Reshaping a nanobody against a DUF7352 domain-containing protein

The starting design is a 125-residue nanobody that sits against the C-terminal stretch of its target, a DUF7352 domain-containing protein. All structures and outcomes here are computed predictions, untested by experiment.

Target: MSKILKHYIMPSADVQHIEVPIGSQLISVIEQRDCIVVYALVDDPDREKEKVPVMCVGTGWDIKVPDDHYILRLIGTVKVGELVWHVLELQDINELPF

Starting nanobody: QVQLVETGGGLVQTGGSLRLSCKASGRTSGTVLSGWFRQAPGKERDFVAKILRSGSSTTYADSVKGRFTISRDNASNMVYLLMNNLKPEDTAVYYCAAIAVFPGPGGTFEPTEYWGQGTQVTVSS

Here is the predicted structure of the unmutated complex.
Amino acid sequence: MSKILKHYIMPSADVQHIEVPIGSQLISVIEQRDCIVVYALVDDPDREKEKVPVMCVGTGWDIKVPDDHYILRLIGTVKVGELVWHVLELQDINELPF
Amino acid sequence: QVQLVETGGGLVQTGGSLRLSCKASGRTSGTVLSGWFRQAPGKERDFVAKILRSGSSTTYADSVKGRFTISRDNASNMVYLLMNNLKPEDTAVYYCAAIAVFPGPGGTFEPTEYWGQGTQVTVSS
């Protein structure tokens, strides 16, 4: 039975990790009480967890993606106060067909 | 969106050396990974070496470790394969390859493979 679970993240120039059961999808982001909340669609909450790399960056920042990762998708963009944050899911380059 | 052109192939004696060059043009800023493959007649295309865009990590097929060196020059959009101590079994068409990631629908980024035309390397006994 699928569930939607929430995870808090913070703006940072560094990569952060969201722990979710294997096969979960990061599907949206909102502002909630001045916090940045990422939602995950979870098929099996009892499954072994994996760490999903994400970045939460401000408009105009230099974005330093690690050499062994690439940006897989934009999860969403949220406004917190006067500042705008972009949440990006990363993927390990070893997942590429080479 | 990315074009790759290999140069530097040719005929060389066993024990000799060659340096292959791969010039990238087009939307090269999307490139995340570059590499070399080779294909001998009647065989499948085999992995030779790969390098991250930054040059921080390289990987080699076991058959070429210690003899081949992959490198890159980001200022010129060049990727190189230095081949030392060549053997007849190294005879093949060598292909430059790259993976570049560009924006796709729905906020996704889509990796795409790009290949050069190939350059012949022939190692005589």

Numbering runs sequentially along each chain, without an antibody scheme. The target's Phe98 rests among the binder's Leu33, Phe37, Ala97 and Ile99, while binder Val32, Leu33 and Leu52 cover target Ile93. In CDR2, Ser54 and Ser56 hydrogen-bond to target Asp67. CDR3 follows a target strand, with Gly107 and Phe109 pairing backbone to backbone with its Leu74 and Leu72. Each mutant is built on the running best and compared with it, and every mutation is in the binder.

Problem: Does L33Y+A97I improve or worsen predicted binding?

Solution: It worsens it. Leu33 in CDR1 and Ala97 in CDR3 both pack against target Phe98, and the mutant has no reliable pose. Enlarging both may crowd that ring.

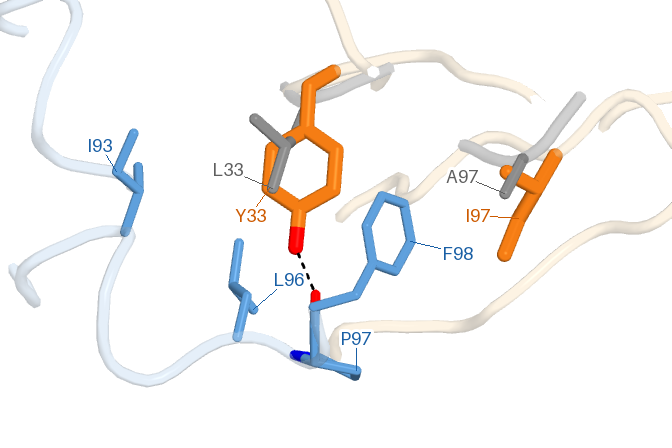
L33Y+A97I near target Ile93 and Phe98, with old side chains gray, new ones orange and target residues blue. Dashes in these pictures mark polar contacts in a single prediction; the text counts only contacts that most of the models share.

Problem: Does V32S+F109E confer improved recognition of the target?

Solution: No, predicted recognition worsens sharply. Val32 covers target Ile93, and Phe109 lies across target Ile71, Leu72 and Arg73. The mutant finds no dependable placement, perhaps because polar replacements give up that nonpolar packing.

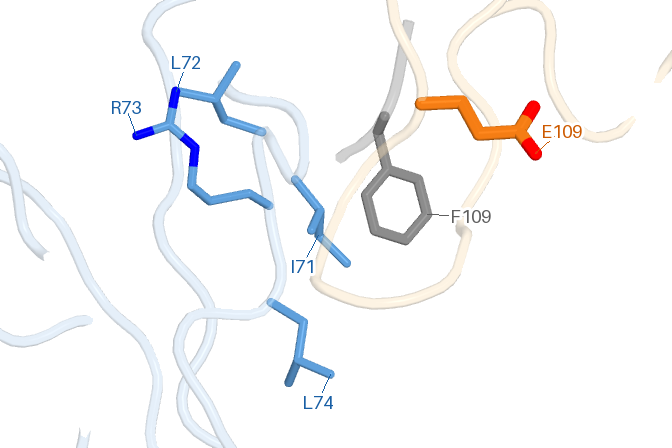
F109E, laid onto the earlier pose, with target Ile71 to Leu74.

Problem: How does L33W+K50W+S56V alter the interaction?

Solution: The modelled interaction is greatly diminished, and its geometry is uncertain. Tryptophans may be too bulky where Leu33 packs and Lys50 grazes target Phe98, and valine lacks the hydroxyl that Ser56 offers target Asp67.

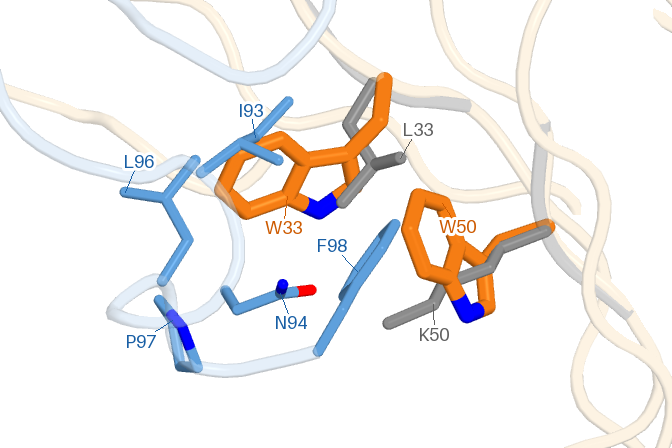
L33W+K50W, laid onto the earlier pose, near target Ile93, Asn94 and Phe98.

Problem: Does I99Q+T108L improve or worsen predicted binding?

Solution: It worsens it, leaving no trustworthy pose. In CDR3, Ile99 packs against target Leu96 and Phe98, while Thr108 only brushes the strand. A polar amide plausibly suits that oily patch poorly, though either mutation could be responsible.

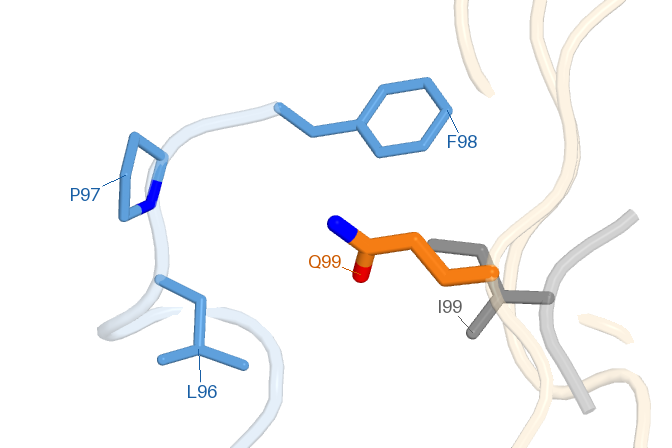
I99Q with target Leu96, Pro97 and Phe98.

Problem: Is L52V+F109I expected to improve recognition?

Solution: No, predicted recognition worsens, and the docking becomes unclear. Leu52 spans target Asp67, Asp68 and Ile93, and Phe109 pairs with the strand. Both replacements stay hydrophobic but are smaller and beta-branched, so shape may matter.

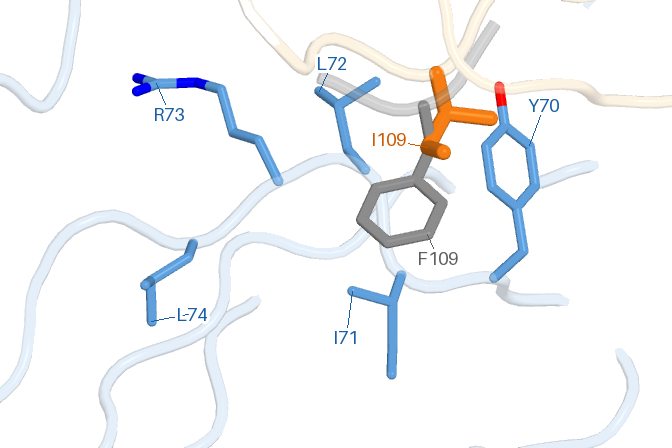
F109I with target Tyr70 to Leu74.

Problem: What does L33N+F109H do to the interaction?

Solution: It leaves the predicted interaction about the same. Asn33 gives up target Ile93 but still packs on target Phe98 and hydrogen-bonds to its backbone. His109 keeps the pairing with target Leu72 and trades its packing for a hydrogen bond to the target's Ile71 backbone. Binder Leu52 loses target Asp68. The new polar contacts may offset the lost packing, and the starting design remains the running best.

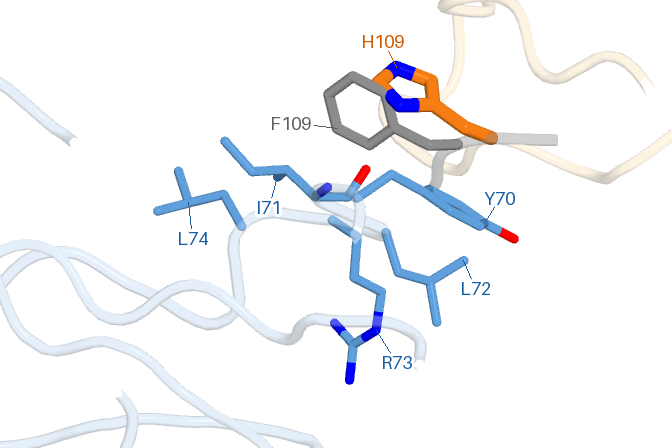
F109H with target Tyr70 to Leu74.

Problem: Does S34R+T108S improve or worsen predicted binding?

Solution: It worsens it greatly, with no credible pose. Ser34 only skims target Phe98, as Thr108 does target Leu72 and Arg73. A long, charged arginine may not fit so near the ring.

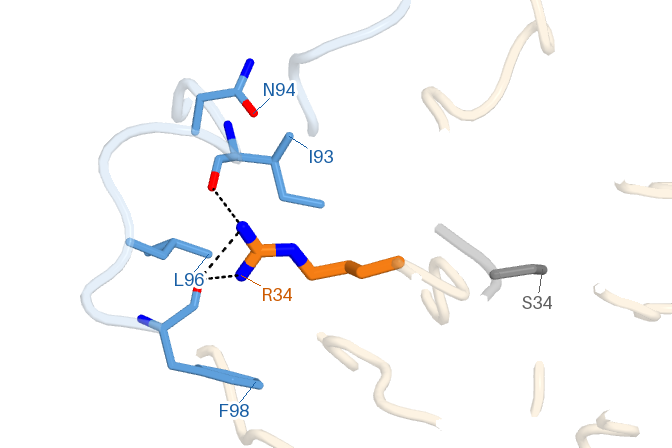
S34R with target Ile93, Asn94, Leu96 and Phe98.

Problem: Does I99T+G107K confer improved recognition?

Solution: No, predicted recognition worsens, and the placement is unresolved. Threonine offers target Leu96 and Phe98 less nonpolar surface than Ile99 does, while lysine adds charge where Gly107 pairs with target Leu74. Either might hurt.

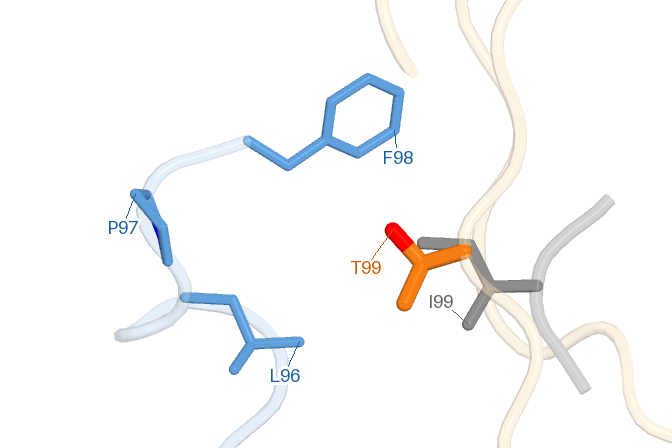
I99T with target Leu96, Pro97 and Phe98.

Problem: How does I99Y+P111I alter the interaction?

Solution: The computed interaction is much diminished, without a convincing pose. Ile99 and Pro111 both pack against target Leu96. Tyrosine may overfill the space, and losing proline may loosen CDR3.

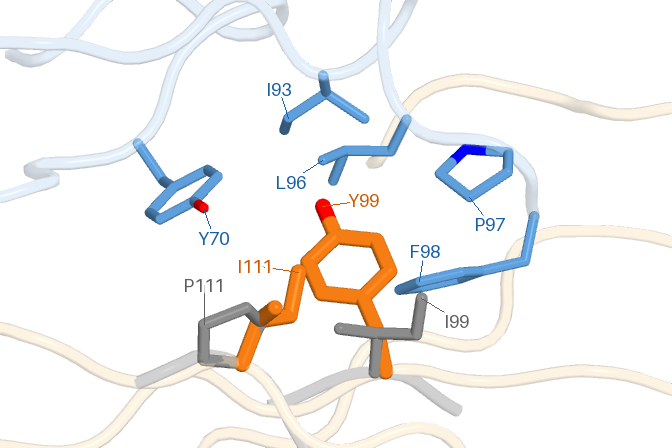
I99Y+P111I near target Tyr70, Leu96 and Phe98.

Problem: Does V32F+S54I+P111W improve or worsen predicted binding?

Solution: It worsens it severely, and no pose is dependable. Large rings replace compact residues against target Ile93 and Leu96, and isoleucine cannot supply Ser54's hydrogen bond to target Asp67. Crowding and that lost bond are both plausible causes.

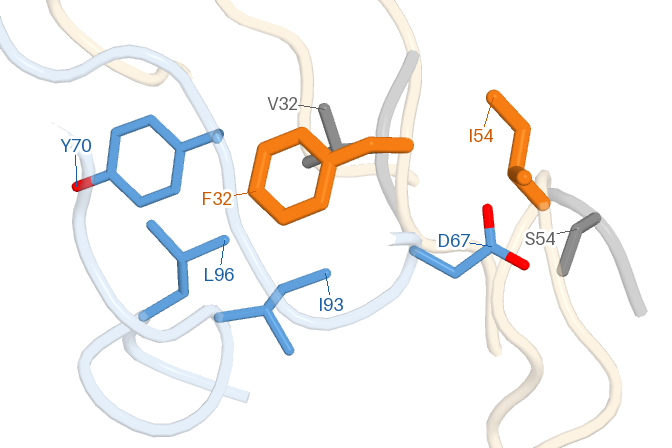
V32F+S54I, laid onto the earlier pose, near target Asp67, Tyr70 and Ile93.

Problem: Is V32L+G107F expected to improve recognition?

Solution: Yes, predicted recognition improves. Leu32 keeps target Ile93 and also reaches target Tyr70. Phe107 preserves the backbone pairing with target Leu74 and adds packing against it, which glycine has no side chain to supply. The added nonpolar contact seems to outweigh binder Leu52 slipping off target Ile93. Both mutations enter the running best.

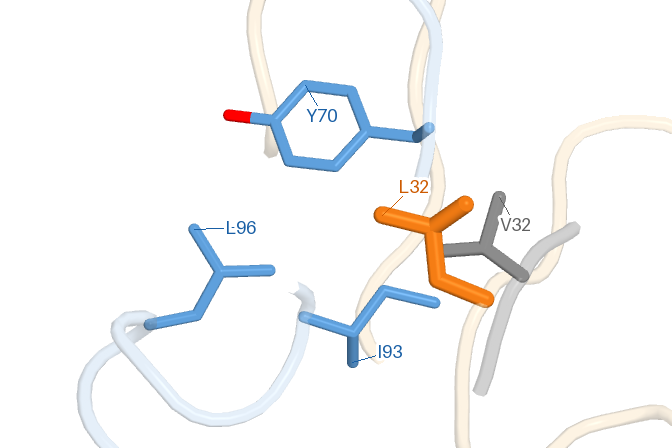
V32L with target Tyr70, Ile93 and Leu96.

Problem: What does K50A+F107L do to the interaction?

Solution: The predicted interaction is greatly diminished, with no reliable placement. Alanine removes Lys50's light touch on target Asn94 and Phe98, and leucine replaces the ring on target Leu74. Either longer side chain may be needed.

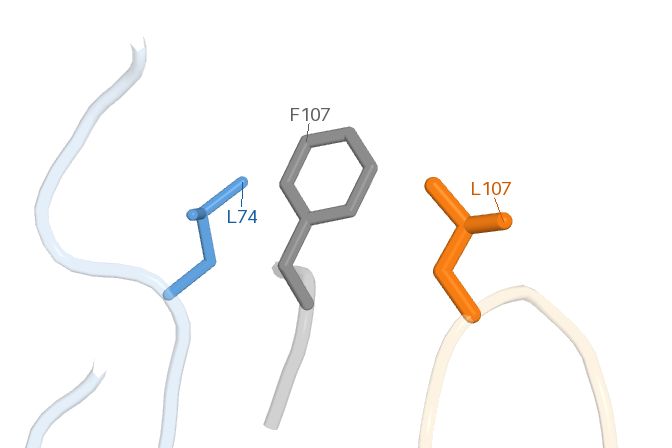
F107L, laid onto the earlier pose, with target Leu74.

Problem: Does G35Q+E113W improve or worsen predicted binding?

Solution: It worsens it markedly, leaving the pose uncertain. Gly35 has no lasting target contact and Glu113 only grazes target Pro97, so the old contacts explain little. Glutamine might disturb the nanobody's own packing.

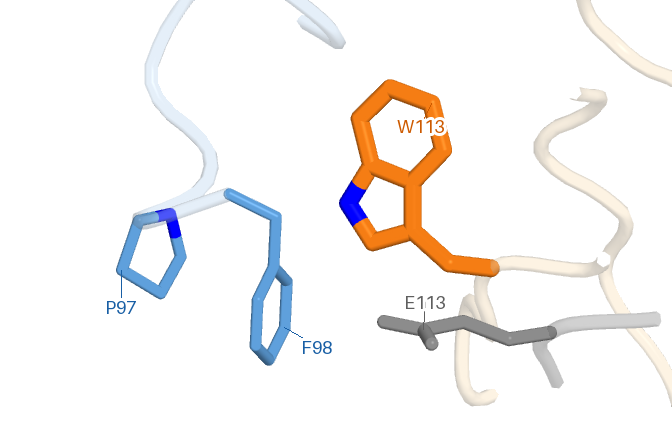
E113W with target Pro97 and Phe98.

Problem: Does R53G+E113Y confer improved recognition?

Solution: Yes, predicted recognition improves greatly. Where Glu113 hardly reaches target Pro97, Tyr113 packs against it and hydrogen-bonds to its backbone, as suits a ring bearing a hydroxyl. Gly53 gives up the hydrogen bond Arg53 makes to the target's His69 backbone, and binder Leu52 regains target Ile93 while losing target Asp67. Tyrosine is the tempting explanation, but neither mutation is tested alone. Both join the running best.

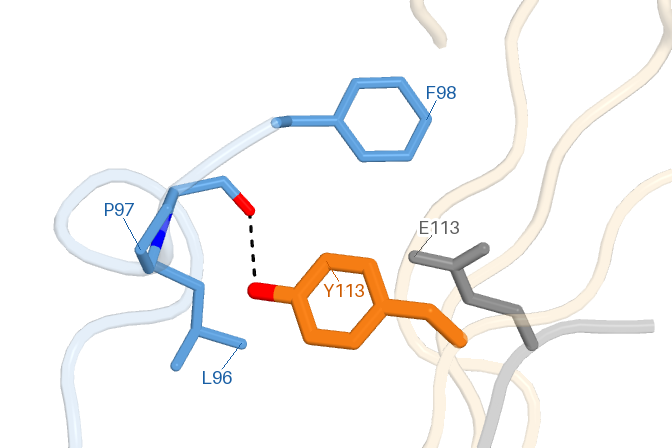
E113Y with target Leu96, Pro97 and Phe98.

Problem: How does S54Y+A98L+Y113M alter the interaction?

Solution: The modelled interaction is diminished. Tyr54 only brushes target Asp67, and the hydrogen bonds to it from binder positions 54 and 56 vanish. Met113 packs on target Phe98 but abandons target Pro97, while binder Leu98, like the alanine, scarcely touches the target. The lost hydrogen bonds probably contribute.

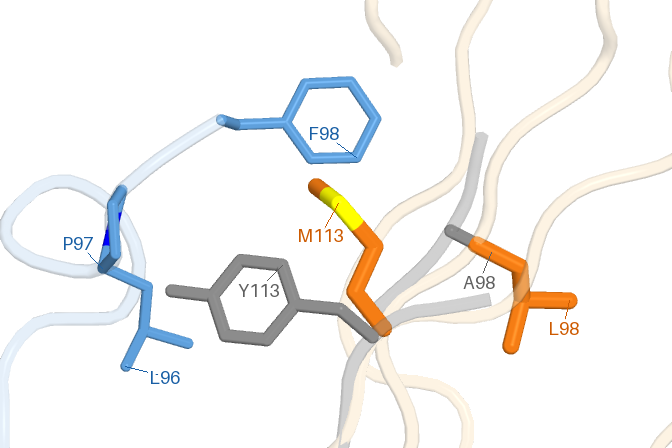
Y113M+A98L with target Leu96, Pro97 and Phe98.

Problem: Does L52W+S54N+F109L improve or worsen predicted binding?

Solution: It worsens it greatly. Trp52 adds contact with target Asn94, and Asn54 keeps the hydrogen bond to target Asp67 but loses the packing. Leu109 still pairs with target Leu72, yet shifts its packing from target Ile71 and Leu72 to Tyr70. Binder Thr108 moves from target Arg73 to Leu72, and binder Phe107 loses target Leu74 entirely, suggesting that CDR3 slips along the strand.

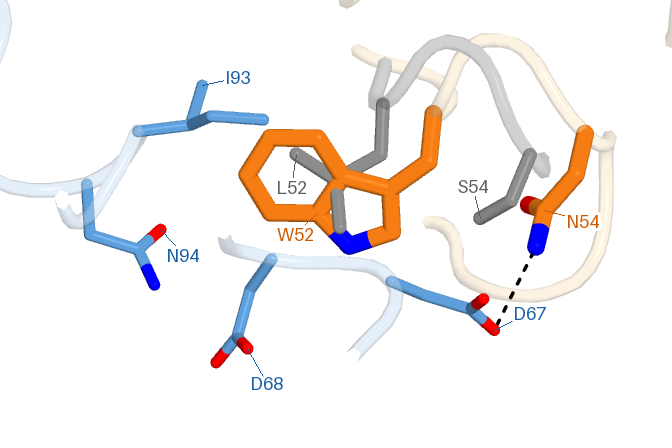
L52W+S54N with target Asp67, Asp68, Ile93 and Asn94.

Problem: Is G30N+E110I+T112E expected to improve recognition?

Solution: Yes, predicted recognition improves, and these mutations are kept. Position 30 in CDR1 and positions 110 and 112 in CDR3 make no steady target contact before or after, so contacts do not explain the gain. An effect on loop shape is possible.

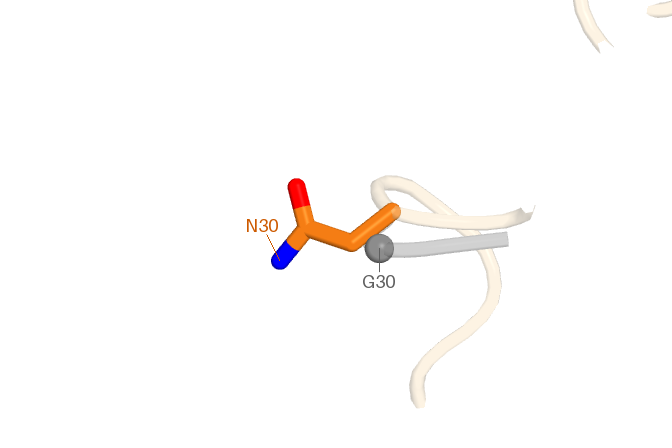
G30N, with no target residue close enough to draw.

The best design overall carries G30N+V32L+R53G+G107F+E110I+T112E+Y113 from E113Y. It has a confidently modelled interface and is predicted to bind far better than the start.

Final nanobody: QVQLVETGGGLVQTGGSLRLSCKASGRTSNTLLSGWFRQAPGKERDFVAKILGSGSSTTYADSVKGRFTISRDNASNMVYLLMNNLKPEDTAVYYCAAIAVFPGPGFTFIPEYYWGQGTQVTVSS

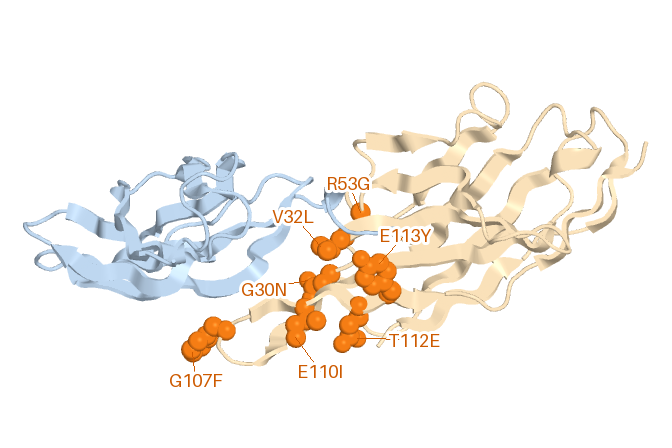
The final complex, with the target pale blue, the binder pale orange and the changed side chains as orange spheres.

The predictions favor a close-fitting, mostly nonpolar cradle for the target's Ile93, Leu96 and Phe98, built from binder Leu32, Leu33, Phe37, Lys50, Leu52, Ala97, Ile99 and Pro111. Along the target strand they favor backbone pairing from positions 107 and 109, with phenylalanine at both, although histidine at 109 is tolerated alongside Asn33. Target Asp67 suits small hydrogen-bond donors at binder positions 54 and 56, and target Pro97 suits a tyrosine at 113.

The predictions argue against crowding target Phe98, replacing binder Ile99, putting charge on the strand-pairing positions, or swapping the serines at 54 and 56 for bulky or nonpolar residues. Because every mutant combines mutations, these preferences for individual positions remain inferences.